Editing a minibinder against a Chloroflexota phosphoribosyltransferase domain-containing protein

Target sequence: MPHIEKRPEHEAGWSLSYHGNSHTGRLVRASKYEDAGPFALSLVNRTVQLIRTRYPLATIDGIVSVPPTKSGLLVESFARQIAALLDVEYLTVLEKVRITQEQKYLTNWRQKVDNVKEAFCISSPQVVAGRTLLLIDDIYDSGYMLREVGHTLLQAGAKLVYPLTITRTAHSDDQ

Starting minibinder: HLTKRERRILALKEAMRLAQQTLRNRLATNDRMRADIRANLGGGERRGGLQYVDDVEADQRRNFDIIYNTLAAKLAAAQQ

Co-folded model of the target and the binder:
């Protein structure tokens, strides 16, 4: 199971599978036939199991999701179902305040950093202050998206941010 | 305004609604995939593709039941 390296902006975490090479990757690709996105019901159950086995669930005080670049509310729907199944509160606090491009279409680290820099805000910092959060997104590519969102949550007062993504690319991470 | 219990009840109801919406969307996608397979493939490739969609759909329905029944039990408990 692919891992996400710890960064100054977030803790270590996991991706459910590699993009394009697994059953999970096929479910993600099927989403282009529909507006519901990649989040088949089996992924909800598998993600709950991943969280129960690989994350410090007892310390997690809230779940947030990365606002979409283009796909609407699909990651939010996924995260809300997971939160309810885990008896953890989903926090509607993370907002996107600038249009961004998809990270996978950018070719160098400076473009990827500039694309997401200051793209997010927290609508109610008091809701996240002191909390240990699980941050859910659909794909891990170079990590700059998670680092920027993690930075935003920490700046708002979050104690710790654990990342989880559904897939990750097989590429080497950018530095 | 809302208590912790009331927020939990609302979150459970919303998650159940979202699970239903997810299933409806997946079933619609499966039907579009079947139509594409029937229009573009023949013989063994068609049969194999349609069987794959049927298998995926059965798995989706099984996972929906797990999610929905779990949430419904939690909701019933929270309302007591």
């Amino acid at each position: 199971m692919p891992h996400i390296e710890k960064r100054p902006e977030h803790e270590a975490g996991w991706s459910l599978s590699y993009h394009g090479n697994s059953h999970t990757g096929r479910l993600v690709r099927a989403s282009k036939y529909e507006d519901a996105g990649p989040f088949a019901l089996s992924l909800v159950n598998r993600t709950v199991q991943l969280i129960r086995t690989r994350y410090p669930l007892a310390t997690i005080d809230g779940i947030v999701s990365v606002p979409p670049t283009k796909s609407g509310l699909l990651v939010e729907s996924f995260a809300r179902q997971i939160a309810a199944l885990l008896d953890v509160e989903y926090l509607t606090v993370l907002e996107k305040v600038r249009i961004t491009q998809e990270q996978k279409y950018l070719t160098n680290w400076r473009q990827k950093v500039d694309n997401v820099k200051e793209a997010f805000c927290i609508s109610s910092p008091q809701v996240v202050a002191g909390r240990t959060l699980l941050l859910i997104d659909d794909i891990y590519d170079s990590g700059y998206m998670l680092r920027e969102v993690g930075h935003t949550l920490l700046q708002a007062g979050a104690k710790l941010v654990y990342p989880l993504t559904i897939t990750r690319t097989a590429h080497s991470d950018d530095q | 305004h809302l208590t912790k219990r009331e927020r939990r009840i609302l979150a459970l109801k919303e998650a159940m609604r979202l699970a239903q919406q997810t299933l409806r969307n997946r079933l619609a996608t499966n039907d579009r995939m079947r139509a594409d397979i029937r229009a573009n493939l023949g013989g063994g490739e068609r049969r194999g593709g349609l069987q794959y969609v049927d298998d995926v759909e059965a798995d989706q329905r099984r996972n929906f039941d797990i999610i929905y029944n779990t949430l419904a039990a939690k909701l019933a408990a929270a309302q007591q």

The binder's two helices lie across a largely helical site on the target. There the target offers hydrophobic Leu41, Val44, Ala84 and Leu85, polar Ser42, Asn45 and Gln81, and loops bearing Tyr33, Pro38, Asp87 and Glu89. All structures and binding effects here are predicted by a model, and none is an experimental measurement. Each round edits a binder residue in the reference, the best design so far, which at first is the starting sequence.

1. What happens with arginine in place of Gln60, a second-helix residue that grazes the target's Leu41? Predicted binding is greatly reduced. The model cannot place the binder with confidence, perhaps because a long, charged side chain sits poorly beside this hydrophobic patch.

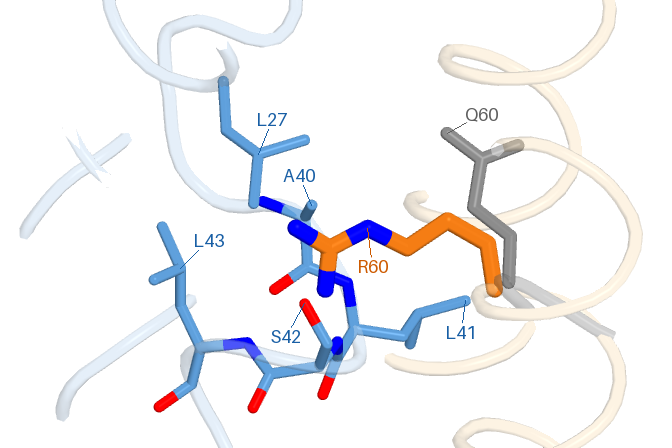
Arginine in place of Gln60, overlaid on the earlier pose near target Ala40, Leu41 and Ser42, with the old side chain gray, the new one orange and target residues blue. Each close-up shows one of several predicted models, with close polar atoms joined by dashes; only those that persist from model to model count as bonds in the text.

2. Further along that helix, Lys74 rests against target Leu85 and forms a salt bridge with Asp87. How does tyrosine fare in its place? The variant ranks far lower. No reliable pose emerges; a ring offers hydrophobic surface, but it probably cannot make up for the lost positive charge.

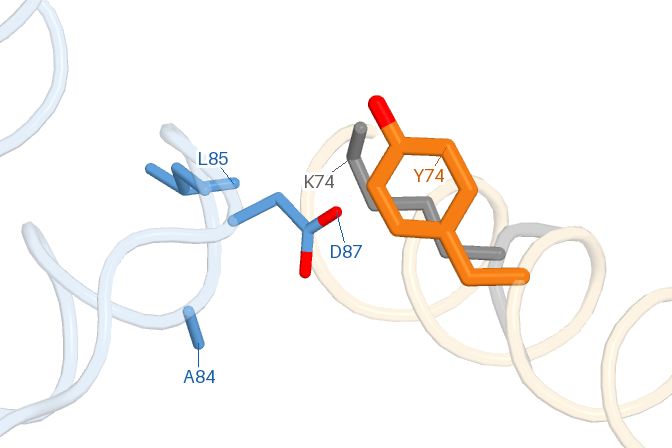
Tyrosine in place of Lys74, beside target Ala84, Leu85 and Asp87.

3. And valine in place of Lys74, facing the same Leu85 and Asp87? This edit is predicted to be very damaging. Valine keeps no lasting hold on the target, and new bonds from binder Asp36 to target Lys32 and Tyr33 do not compensate. Both replacements suggest that the position needs lysine's reach and charge.

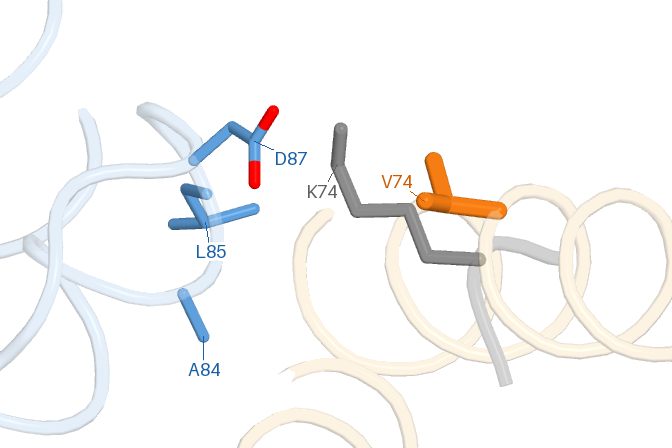
Valine in place of Lys74, with target Ala84, Leu85 and Asp87.

4. Ile66, on the second helix, only brushes the target's Asn45. What does glutamine do in its place? Predicted binding is improved, and this design becomes the reference. Glutamine touches Asn45 just as lightly. Elsewhere, binder Ala15 and Asn25 gain contact with target Gln81 and Pro38, while binder Leu23 leaves target Leu41 and binder Asn63 loses its backbone hydrogen bond to Asn45. A neutral polar group may suit this edge better than a hydrocarbon, though the contacts give no clear explanation.

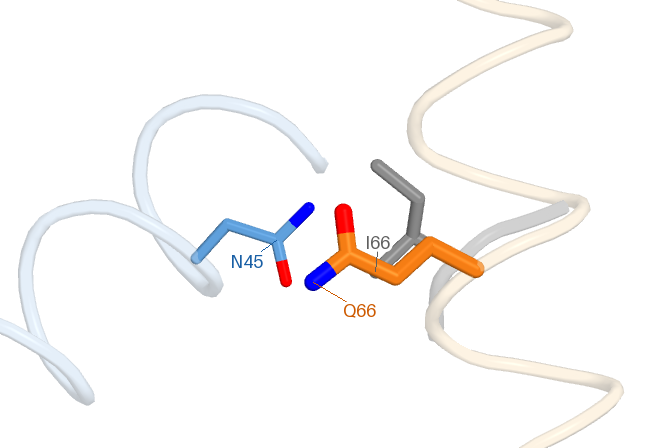
Glutamine in place of Ile66, near target Asn45.

5. What about leucine in place of Asn63, which lies against target Leu41 and Ser42 and hydrogen-bonds to Asn45? The design is predicted to bind much worse. Leucine keeps only Ser42, and although binder Leu23 regains Leu41, the first helix loses contacts with target Pro38 and Gln81. Leucine is close to asparagine in size, so the missing amide is the likely cause.

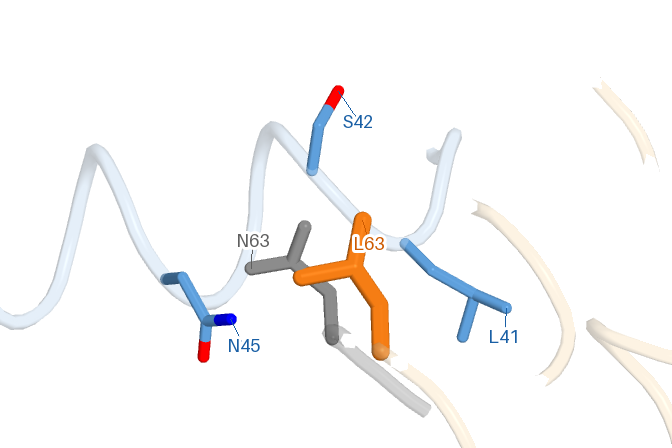
Leucine in place of Asn63, among target Leu41, Ser42 and Asn45.

6. Ile67 nestles among the target's Leu41, Val44, Asn45 and Leu85. What comes of tyrosine in its place? Predicted binding is sharply reduced. The model finds no convincing arrangement, plausibly because this enclosed spot has too little room for a ring and its hydroxyl.

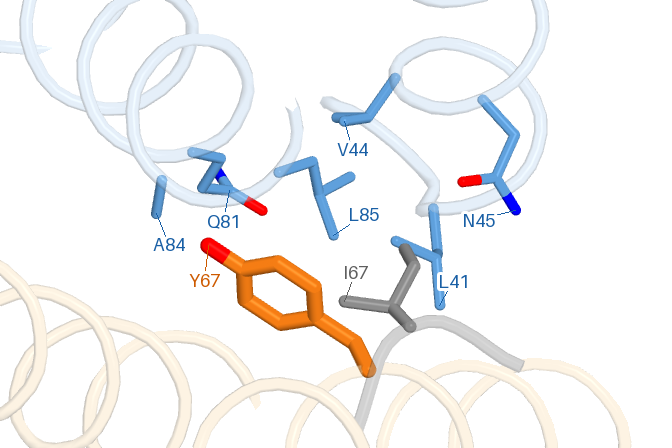
Tyrosine in place of Ile67, with target Leu41, Val44, Asn45 and Leu85.

7. How does the binder respond to arginine in place of Gln66, the residue now skimming target Asn45? It ranks far below the reference. The binder adopts a different pose, with arginine hydrogen-bonding to the backbone of target Thr92 and lying against Ser123 and Ser124. Fresh contacts need not help when the original arrangement is lost.

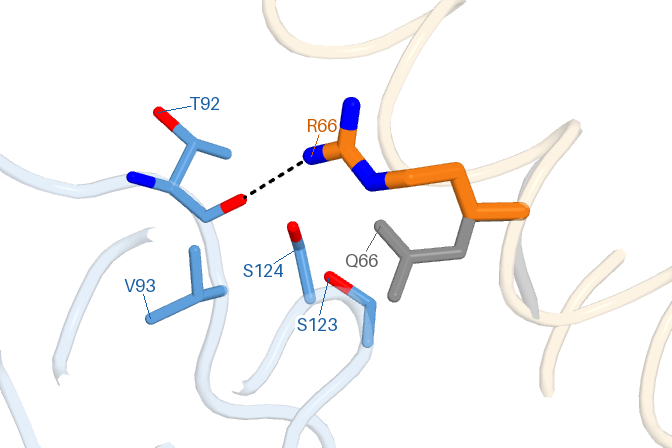
Arginine in place of Gln66, with the designs superimposed near target Thr92, Ser123 and Ser124.

8. What of lysine in place of Gln66, at that same light contact with Asn45? This too is predicted to be highly damaging. The pose again changes, and lysine hydrogen-bonds to target Ser124. Since isoleucine and glutamine both keep the binder at the site, a long, positively charged side chain seems to be the trouble.

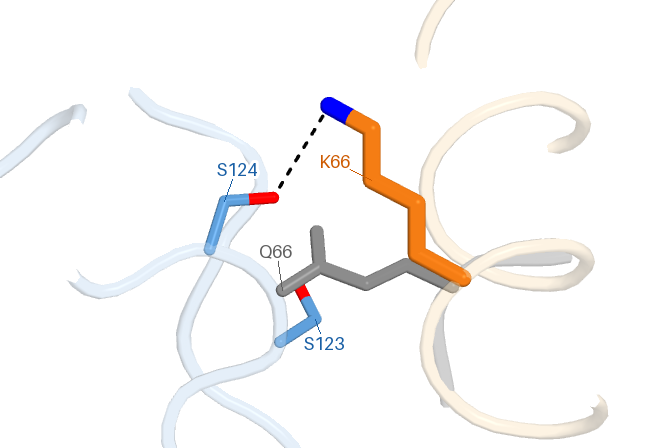
Lysine in place of Gln66, with the designs superimposed near target Ser123 and Ser124.

9. Thr70, on the second helix, leans on target Leu85. What follows from tyrosine in its place? The variant is predicted to bind far worse. Its placement becomes uncertain, which suggests that the larger side chain crowds a snug contact.

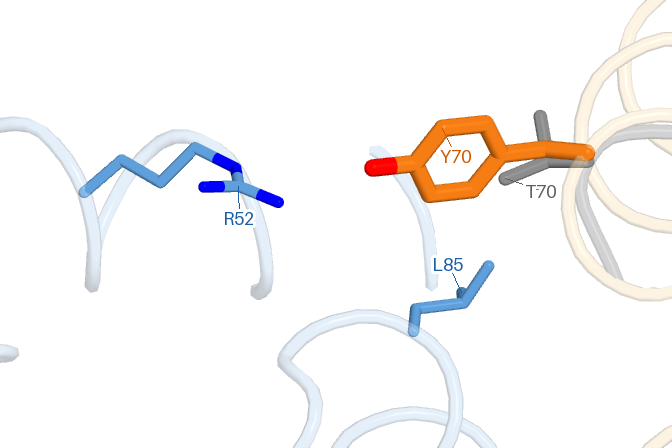
Tyrosine in place of Thr70, overlaid on the earlier pose beside target Arg52 and Leu85.

10. On the first helix, Arg7 makes a salt bridge with the target's Glu89. What is the effect of methionine in its place? Predicted binding is heavily reduced. The binder sits differently, and methionine finds no stable partner. It retains much of arginine's length, so the lost charge probably matters.

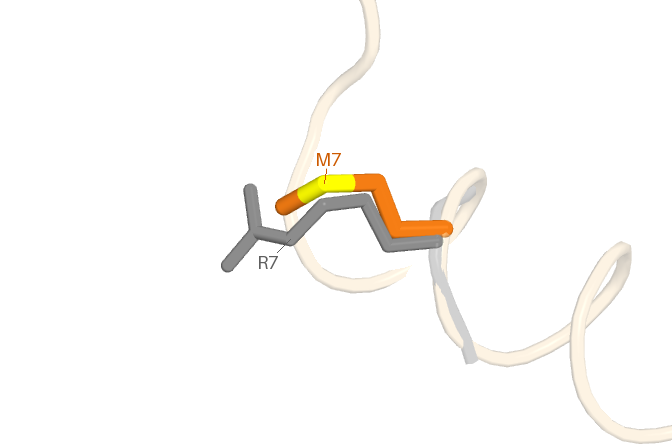
Methionine in place of Arg7, with the designs superimposed and no target residue near enough to draw.

11. And with alanine in place of Arg7, opposite Glu89? The design again ranks much lower. Alanine makes no persistent target contact. With long and short neutral side chains both faring poorly, the salt bridge looks like an anchor.

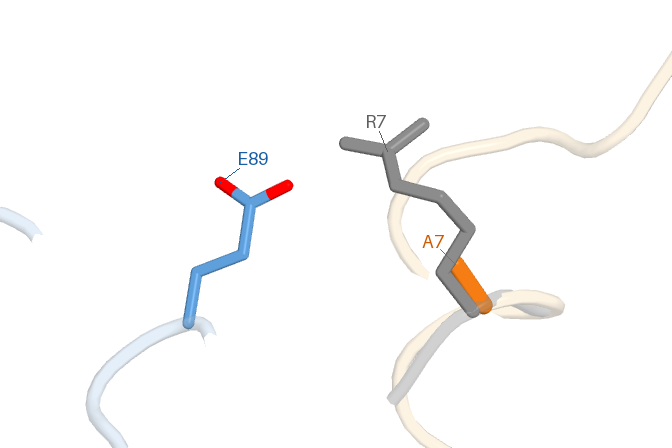
Alanine in place of Arg7, with target Glu89.

12. What does tyrosine do in place of Phe64, whose ring meets target Leu41 from the second helix? The edit is predicted to be tolerated, with no clear gain, so the reference stays. Tyrosine still meets Leu41, though binder Ala15 loses touch with target Gln81. The ring apparently does the work, and the hydroxyl matters little.

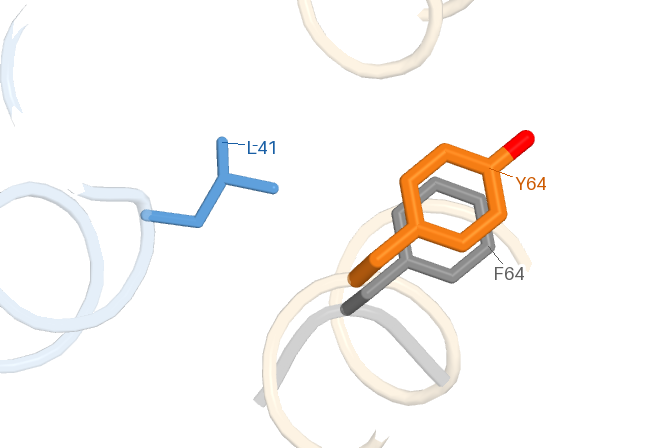
Tyrosine in place of Phe64, beside target Leu41.

13. In the reference, Arg26 on the first helix hydrogen-bonds to the backbone of target Pro38 and rests on Ala40. How does alanine fare in its place? The edit is predicted to be advantageous, and it joins Gln66 in the new reference. Alanine merely grazes target Gly37, but binder Gln60 now bonds to the Pro38 backbone, binder Thr22 bonds to target Gln81, and binder Leu23 returns to Leu41. Meanwhile binder Thr22 and Asn25 no longer touch Pro38, nor Ala15 Gln81. Removing a bulky side chain may let the helices settle more favorably.

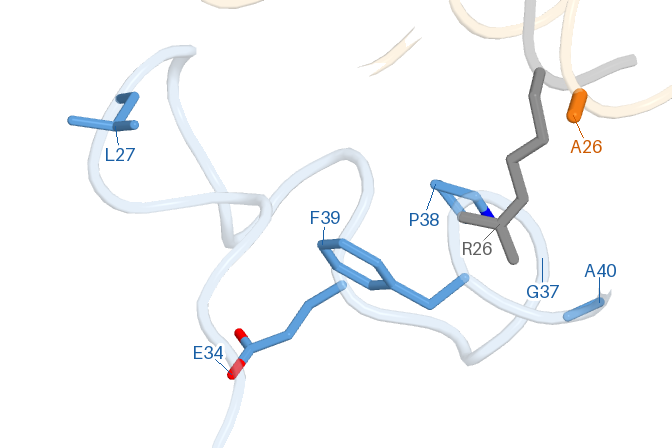
Alanine in place of Arg26, near target Gly37, Pro38 and Ala40.

14. Val53, on the second helix, has only a glancing contact with target Val28. What changes with isoleucine in its place? Predicted binding is essentially unchanged, and the edit is not kept. Despite its extra carbon, isoleucine makes no consistent target contact.

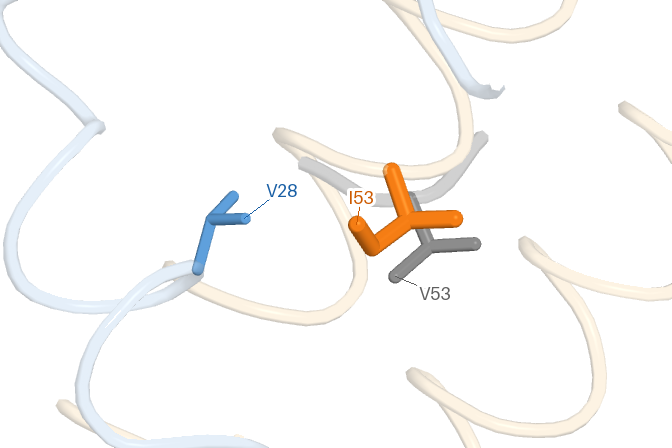
Isoleucine in place of Val53, with target Val28.

15. What about leucine in place of Val53, again near Val28? It ranks about level with the reference, which stands. Leucine also fails to engage the target steadily, so this position probably contributes little to the interface.

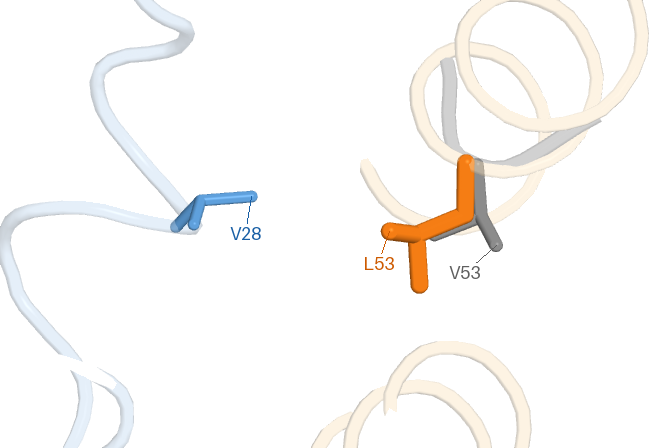
Leucine in place of Val53, with target Val28.

16. Thr29, on the first helix, sits against target Tyr33. What results from serine in its place? This is predicted to be tolerated but brings no advantage, and threonine stays. Lacking the methyl group, serine loses steady contact with the target, which suggests that this contact is dispensable.

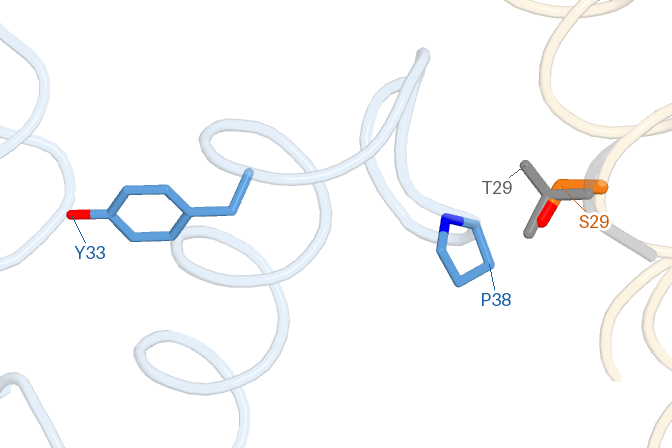
Serine in place of Thr29, near target Tyr33 and Pro38.

The best design is the one from round 13, with glutamine in place of Ile66 and alanine in place of Arg26. It is predicted to bind far better than the start, and its interface is modelled with confidence.

Final minibinder: HLTKRERRILALKEAMRLAQQTLRNALATNDRMRADIRANLGGGERRGGLQYVDDVEADQRRNFDQIYNTLAAKLAAAQQ

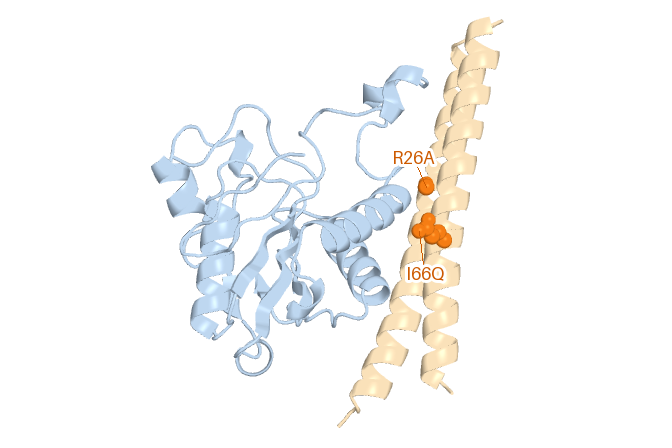
The whole final complex, with the target pale blue, the binder pale orange and the side chains that differ from the start as orange spheres.

What, then, does this target want? The predictions favor a close-fitting core around its Leu41 and Leu85: a branched hydrocarbon at binder position 67, a compact residue at 70, an aromatic ring at 64, and an amide at 63 to bond with target Asn45. They also favor positive charges on binder Arg7 and Lys74, paired with target Glu89 and Asp87. Binder Arg8, Leu18, Thr22, Leu23, Met33, Asp36 and Leu71 add contacts in the model, though no edit tests them.

At the margins, the predictions favor a neutral polar side chain at binder position 66 and a small one at 26, while 29 and 53 accept the conservative edits tried. They argue against tyrosine at 67 or 70, leucine at 63, arginine at 60, a positive charge at 66, and removing the charge from 7 or 74.